Client: My target is a DUF2087 domain-containing protein from Bacillota, possibly a single domain of it: MDKRYVATMEEQEKVLRTFFKKGADGPIETFPSKEKRKLIILQHIITRFDQTKNYTEKEVNDVLKRIYRDFAIIRRYLIDYGFMKRNKDGSKYWVNV

The starting antibody Fv is: VH: QVQLQESGPGLVAPSQSLSITCTVSGFSLIINIINWVRQPPGKGLEWLGMIINMIFESYNSALKSRLSISKDNSKSQVFLKMNSLHTDDTARYYCARTQQGGMKYWGQGTTVTVSS VL: DIVLTQSPASLSASVGETVTITCRASGNLEDYLAWYQQKQGKSPQLLVYYAYELEDGVPSRFSGSGSGTQYSLKINSLQPDDFGSYYCQHSWGWKVTFGGGTKLEIK

Structure prediction before any mutation:
């Protein structure tokens, strides 16, 4: 998806180091308002998920709780920006490659 | 069935460069964290570096000046290059994929011997 | 960089015993610590991530504990298949470091 992967090498590294202060497996304290920064962060967050697994909403939440206190907004963004998909009744989530 | 497989030169002379390829299948490299780890014979594991998605790279501080990691998503390949080899660089070299706080998937490793 | 020191370096124990392996860090890891098992001639296998979480398929007799700069892996009711080497690994601060390893011999 072109929208998901528009940042330069330098932009991605700068954003990741700025927001993930504790490293690749760590949390963020704030979530940015700028569209490109959101995409870079979501692209990194999706690496926490198994591309071969179907998740329940609770399982998705359990992953995201380690990342941001308002994990529900991150879950919504992962769907809205096309990093994850879900079925109609929300019983399954999966990584959208 | 997630798989990673390393391929390398086997035997390399000191002062030369090492190039190792990690070929992956069963997942997309576009959204991944790939690590390089080595293990000298009879010794422990040593992290060399990682590449996050296409662009962000981090390296072991002691080895940073000699290492580069790159990848080609269209070929499903990650590359390790190490310059100025010493006999101490003799080891089994692994690529491994981080998922959530840990390296969940590992290749079988490839042995590199640095000898004159 | 944060240095990890494992102890003991080697350990012998009988089937059915409980053993504990310790990993000490030179700085606060904030629970960004994983444990691996490596059987001779094989690749490492993830056991525990985020200090306490068992990887899928790992028996519940394995458990991680600790915080800050000191962490432990506990193996209850040791089985013959548990022999091999064990490594801790941190991922704090965009870097990764392994401990020196602990060799577990059964008998």

Where do they meet?

Consultant: The structures and binding effects discussed here are all computed, not measured. Numbering is sequential along each chain. VH covers target helices around Gln12 and Thr47, plus the loop carrying Asp50 and Gln51. VL meets the target's Phe20 to Gly26 loop and its Arg66.

Client: What happens with VH I33V and VL Y32L?

Consultant: This candidate is predicted to bind better and becomes the parent sequence. VH Val33 still touches target Thr47, and VL Leu32 keeps tyrosine's contacts with target Lys22, Asp25 and Gly26. Smaller side chains apparently suffice, but the contacts don't explain the gain, and neither mutation can be credited alone.

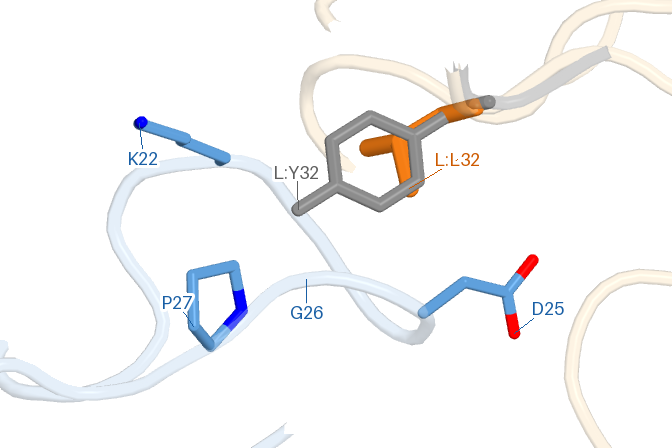
VL Y32L beside target Lys22, Asp25 and Gly26, with the old side chain gray, the new one orange and target residues blue. Throughout, dashed lines are the polar contacts of just the one model drawn; the text goes by what most predictions agree on, which may be fewer bonds.

Client: And VH I30T, in CDR-H1?

Consultant: Predicted binding is about the same, so the parent sequence stays. Both beta-branched side chains rest against target Tyr5.

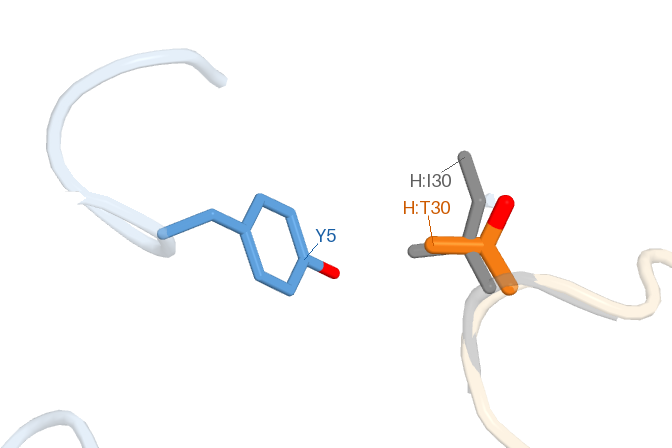
VH I30T beside target Tyr5.

Client: What about VH G101L, in CDR-H3?

Consultant: It is predicted to bind far worse. Glycine only grazes target Asp25, whereas leucine lies against Asp25 and Arg48. Meanwhile, VL Tyr50 loses its hydrogen bond to the Asp25 backbone, and VH Gln100 leaves target Val63. The added bulk probably displaces its neighbors.

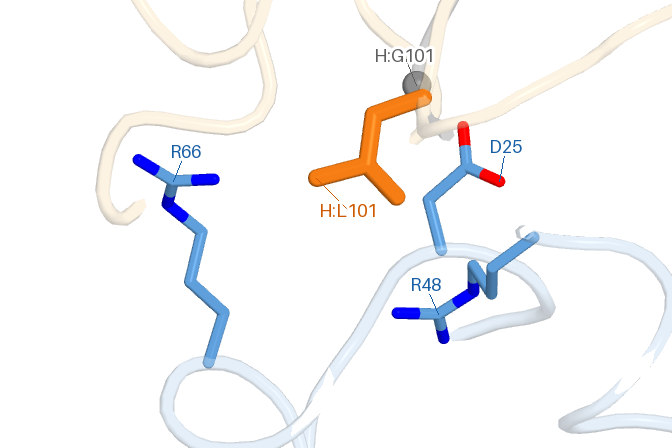
VH G101L with target Asp25, Arg48 and Arg66.

Client: Suppose VH I31G comes with VH I52R?

Consultant: The prediction is far worse binding. Ile31 contacts target Tyr5 and Ile46 and makes a backbone hydrogen bond to Gln51; glycine merely brushes Thr47. Arginine at VH 52 trades target His44 for Ala24. Lost hydrophobic packing is a plausible cause, though the new charge may contribute.

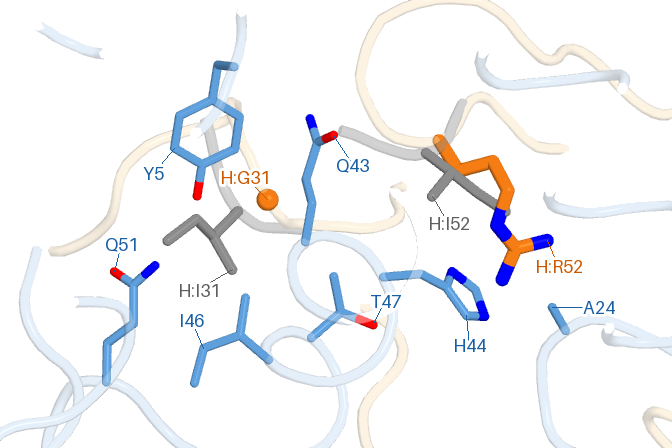
VH I31G and I52R with target Tyr5, Ala24, His44, Ile46 and Gln51.

Client: How do VH M54V and VL S91Y fare?

Consultant: They are predicted to bind far worse. In CDR-L3, Ser91's hydrogen bond to target Asp25 gives way to simple contact by tyrosine. VH 54 has little contact either way, but VH Ile31 and Asn53 lose hydrogen bonds. A small hydroxyl may suit the carboxylate better than a bulky ring.

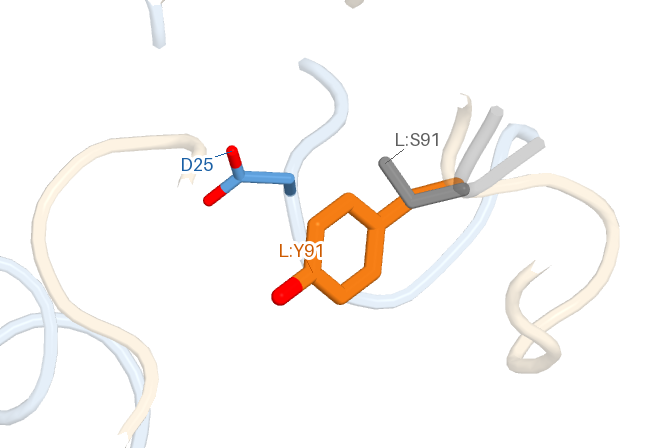
VL S91Y beside target Asp25.

Client: And VH N32D with VL Y50D?

Consultant: Binding is predicted to be worse. VL Asp50 gains a salt bridge to target Arg66 but gives up tyrosine's contact and hydrogen bond with target Asp25. VH 32 remains peripheral. The new charge pair seemingly fails to cover the losses.

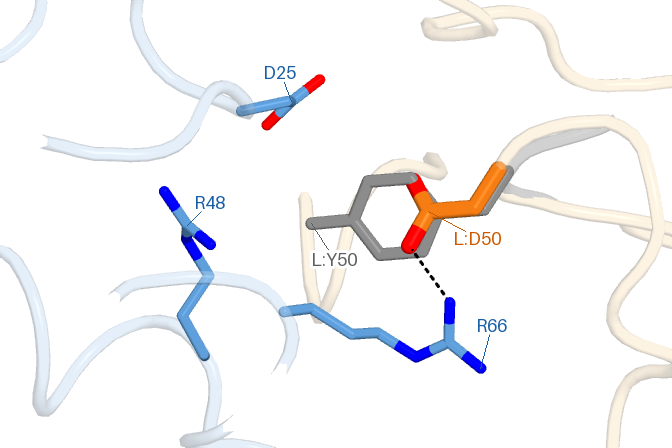
VL Y50D with target Asp25, Arg48 and Arg66.

Client: What does VL S91R do alone?

Consultant: This candidate is predicted to bind far worse. Arginine replaces serine's hydrogen bond with a salt bridge to target Asp25, but VH loses contacts with target Arg17, Gln43 and Val63. Fitting the long side chain probably shifts the wider interface, despite the complementary charge.

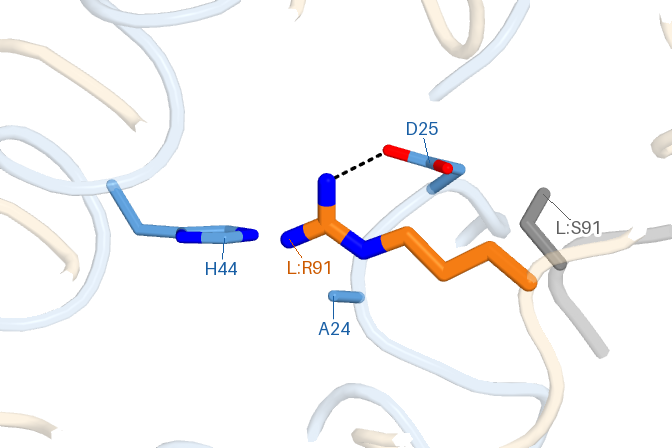
VL S91R with target Ala24, Asp25 and His44.

Client: What about VH M54A, in CDR-H2?

Consultant: Predicted binding is essentially unchanged. Neither residue touches the target consistently in this setting, and methionine stays.

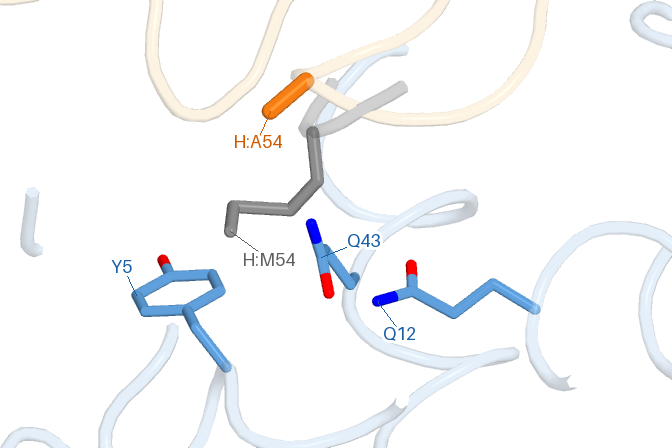
VH M54A near target Tyr5, Gln12 and Gln43.

Client: And VL Y50L with VL W92D?

Consultant: That pair is predicted to bind far worse. Leu50 keeps target Arg66 but loses Asp25. VL 92 exchanges tryptophan's contact with target Lys22 for backbone hydrogen bonds to Ala24 and Asp25, while CDR-H2 loses contacts with target Gln43 and His44. The new bonds apparently don't compensate.

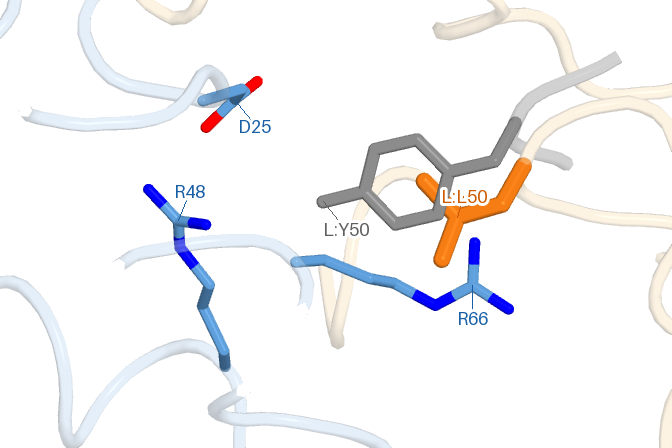
VL Y50L with target Asp25, Arg48 and Arg66.

Client: How about VL Y50I with VL G93R?

Consultant: Far worse binding is predicted. Ile50 has no lasting contact with either target Asp25 or Arg66. Arg93 keeps glycine's backbone hydrogen bond with target Lys22 and adds packing there. I suspect the missing tyrosine, but the pair doesn't isolate it.

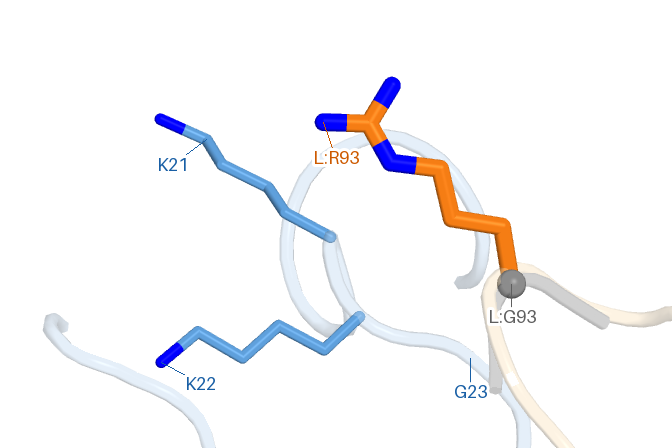
VL G93R beside target Lys21, Lys22 and Gly23.

Client: And VL Y50N by itself?

Consultant: It is predicted to bind worse. Asparagine retains target Arg66 but loses Asp25, as does every replacement tried here. Tyrosine's long ring and hydroxyl seem suited to spanning the two.

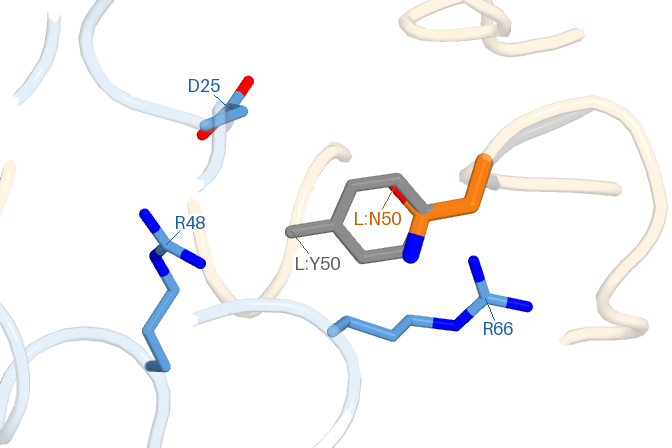
VL Y50N with target Asp25, Arg48 and Arg66.

Client: What comes of VH I52V with VH Q99I?

Consultant: The candidate is predicted to bind better, so both mutations join the parent sequence. Val52 eases away from target His44, which VL Trp94 now contacts. Ile99 lies against target Asp50, where glutamine touches both Phe49 and Asp50. Valine may leave room for the tryptophan, though each mutation's share is unknown.

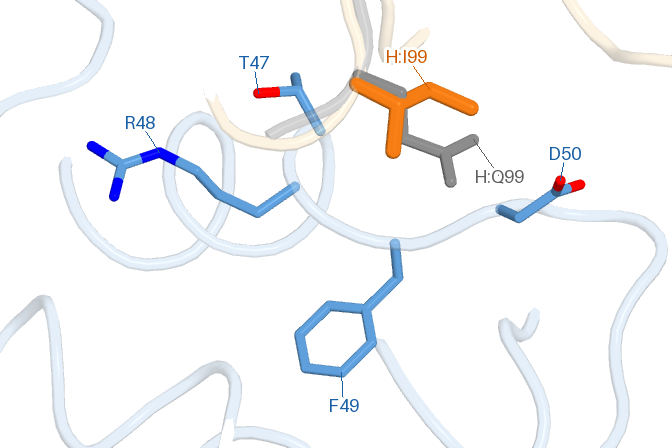
VH Q99I with target Thr47, Arg48, Phe49 and Asp50.

Client: And VL K95V, in CDR-L3?

Consultant: It makes no clear difference to predicted binding and isn't kept. Neither side chain engages the target steadily. VL Trp94 loses target His44, suggesting that this contact isn't decisive.

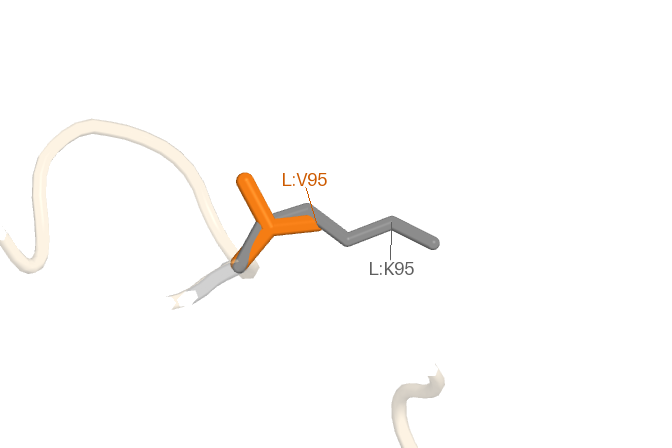
VL K95V, with no target residue close enough to draw.

Client: What about VH I55G, in CDR-H2?

Consultant: Better binding is predicted, and this becomes the parent sequence. Isoleucine's contact with target Met9 is replaced by a backbone hydrogen bond to Gln12. VH Met54 now also bonds to Gln12 and touches target Tyr5, while VH Ile30 gains a backbone bond to target Gln43. Glycine's small size and flexibility probably let the loop settle closer.

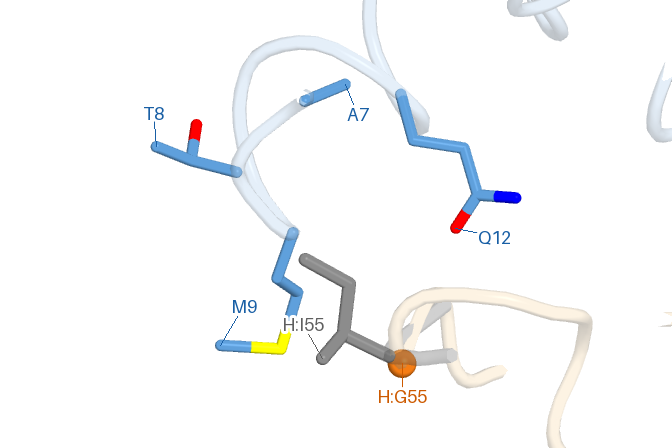
VH I55G with target Ala7, Thr8, Met9 and Gln12.

Client: How do VH M54I and VL E30L compare?

Consultant: Together they are predicted to bind worse. Ile54 trades target Tyr5 and Gln43 for Thr8 and Met9, and both VH 54 and 55 lose their bonds to target Gln12. VL Leu30 still touches target Lys22 but cannot form glutamate's salt bridge. Either loss could be responsible.

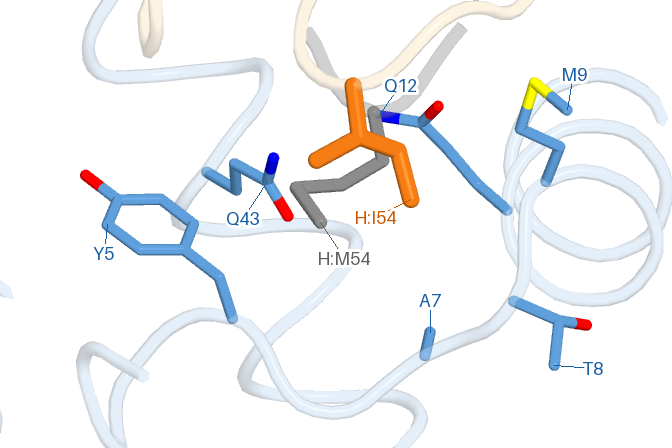
VH M54I with target Tyr5, Thr8, Met9, Gln12 and Gln43.

Client: And VH V33I with VL S91Y?

Consultant: The prediction is worse binding. The restored isoleucine meets target Thr47 just as valine does. Tyr91 again forfeits the hydrogen bond to target Asp25, and VL Tyr50 and Gly93 lose theirs to the same loop. That fits crowding at VL 91, without proving it.

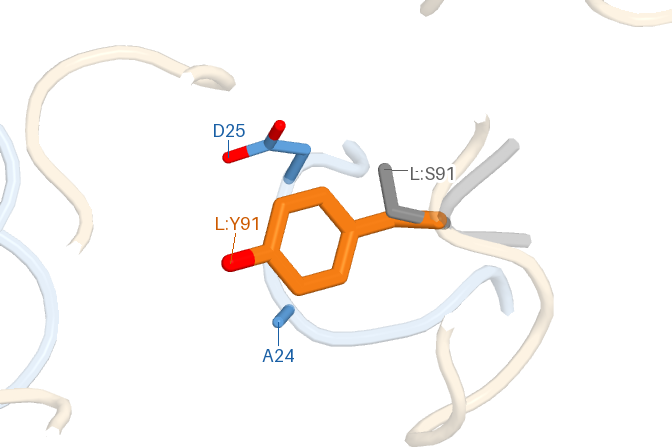
VL S91Y beside target Ala24 and Asp25.

Client: What about VH S28N with VH K104R?

Consultant: Predicted binding holds about level, and neither is carried forward. Asn28 preserves serine's backbone bond to target Gln51 and its contact with Val97. Arg104 loses lysine's salt bridge to target Asp50, so that bridge may matter little.

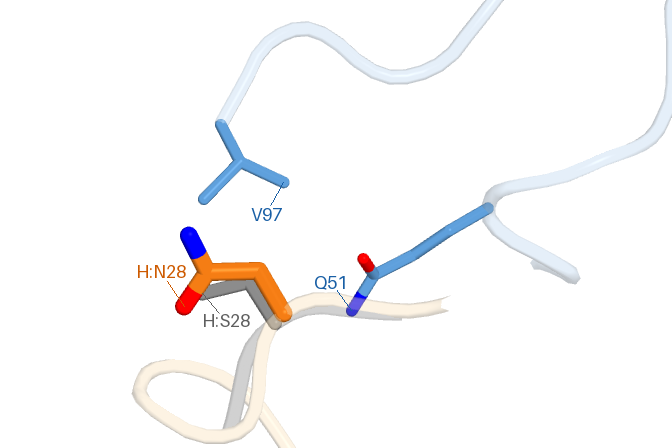
VH S28N beside target Gln51 and Val97.

Client: And VH F27Y?

Consultant: It is predicted to bind about as well, so phenylalanine stays. Either ring sits against target Gln51, and the hydroxyl adds no evident bond.

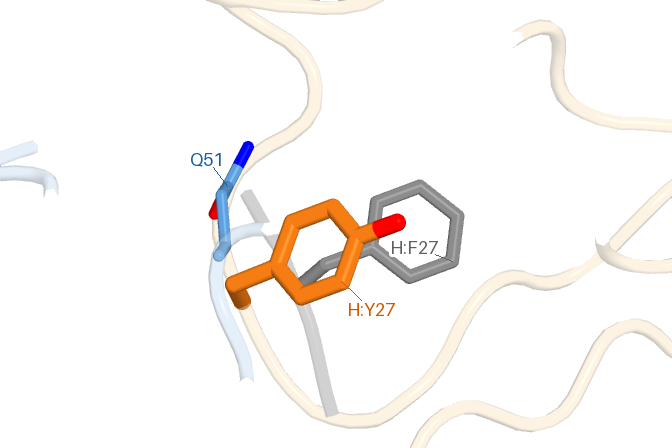
VH F27Y beside target Gln51.

Client: Which design comes out best overall?

Consultant: The one with VH I33V, I52V, I55G and Q99I plus VL Y32L. It is predicted to bind far better than the start, with a confidently modelled interface: VH: QVQLQESGPGLVAPSQSLSITCTVSGFSLIINVINWVRQPPGKGLEWLGMIVNMGFESYNSALKSRLSISKDNSKSQVFLKMNSLHTDDTARYYCARTIQGGMKYWGQGTTVTVSS VL: DIVLTQSPASLSASVGETVTITCRASGNLEDLLAWYQQKQGKSPQLLVYYAYELEDGVPSRFSGSGSGTQYSLKINSLQPDDFGSYYCQHSWGWKVTFGGGTKLEIK

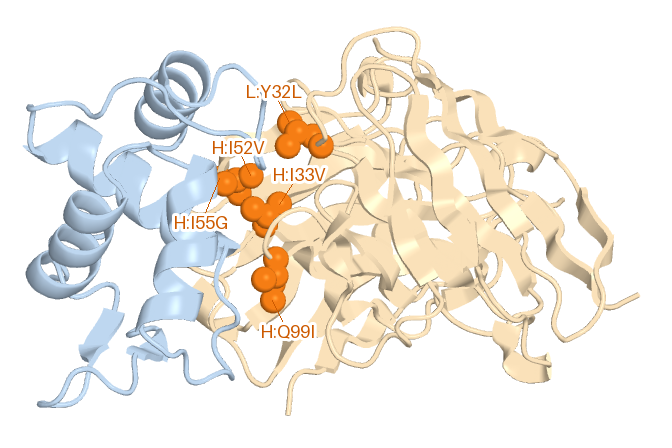
The final complex, with the target pale blue, the binder pale orange and side chains that differ from the start as orange spheres.

Client: So what does this target want from a binder?

Consultant: Around target Asp25, the predictions favor a small hydroxyl at VL 91, glycine at VH 101, and tyrosine at VL 50, which also reaches target Arg66. Against target Gln12, they favor glycine at VH 55, apparently freeing the CDR-H2 backbone to hydrogen-bond. Evidence from paired mutations supports hydrophobic VH Ile31 against target Tyr5 and Ile46, and aliphatic side chains at VH 33, 52 and 99 and VL 32.

The model also places aromatic VH Phe56 and VL Trp94 against target Leu16, and acidic VL Glu30 and Glu53 opposite target Lys22 and Arg66, though no candidate isolates their roles.

The predictions argue against bulk at VL 91 or VH 101 and against replacing VL Tyr50. They also discourage adding a salt bridge at the cost of the existing hydrogen bonds to target Asp25.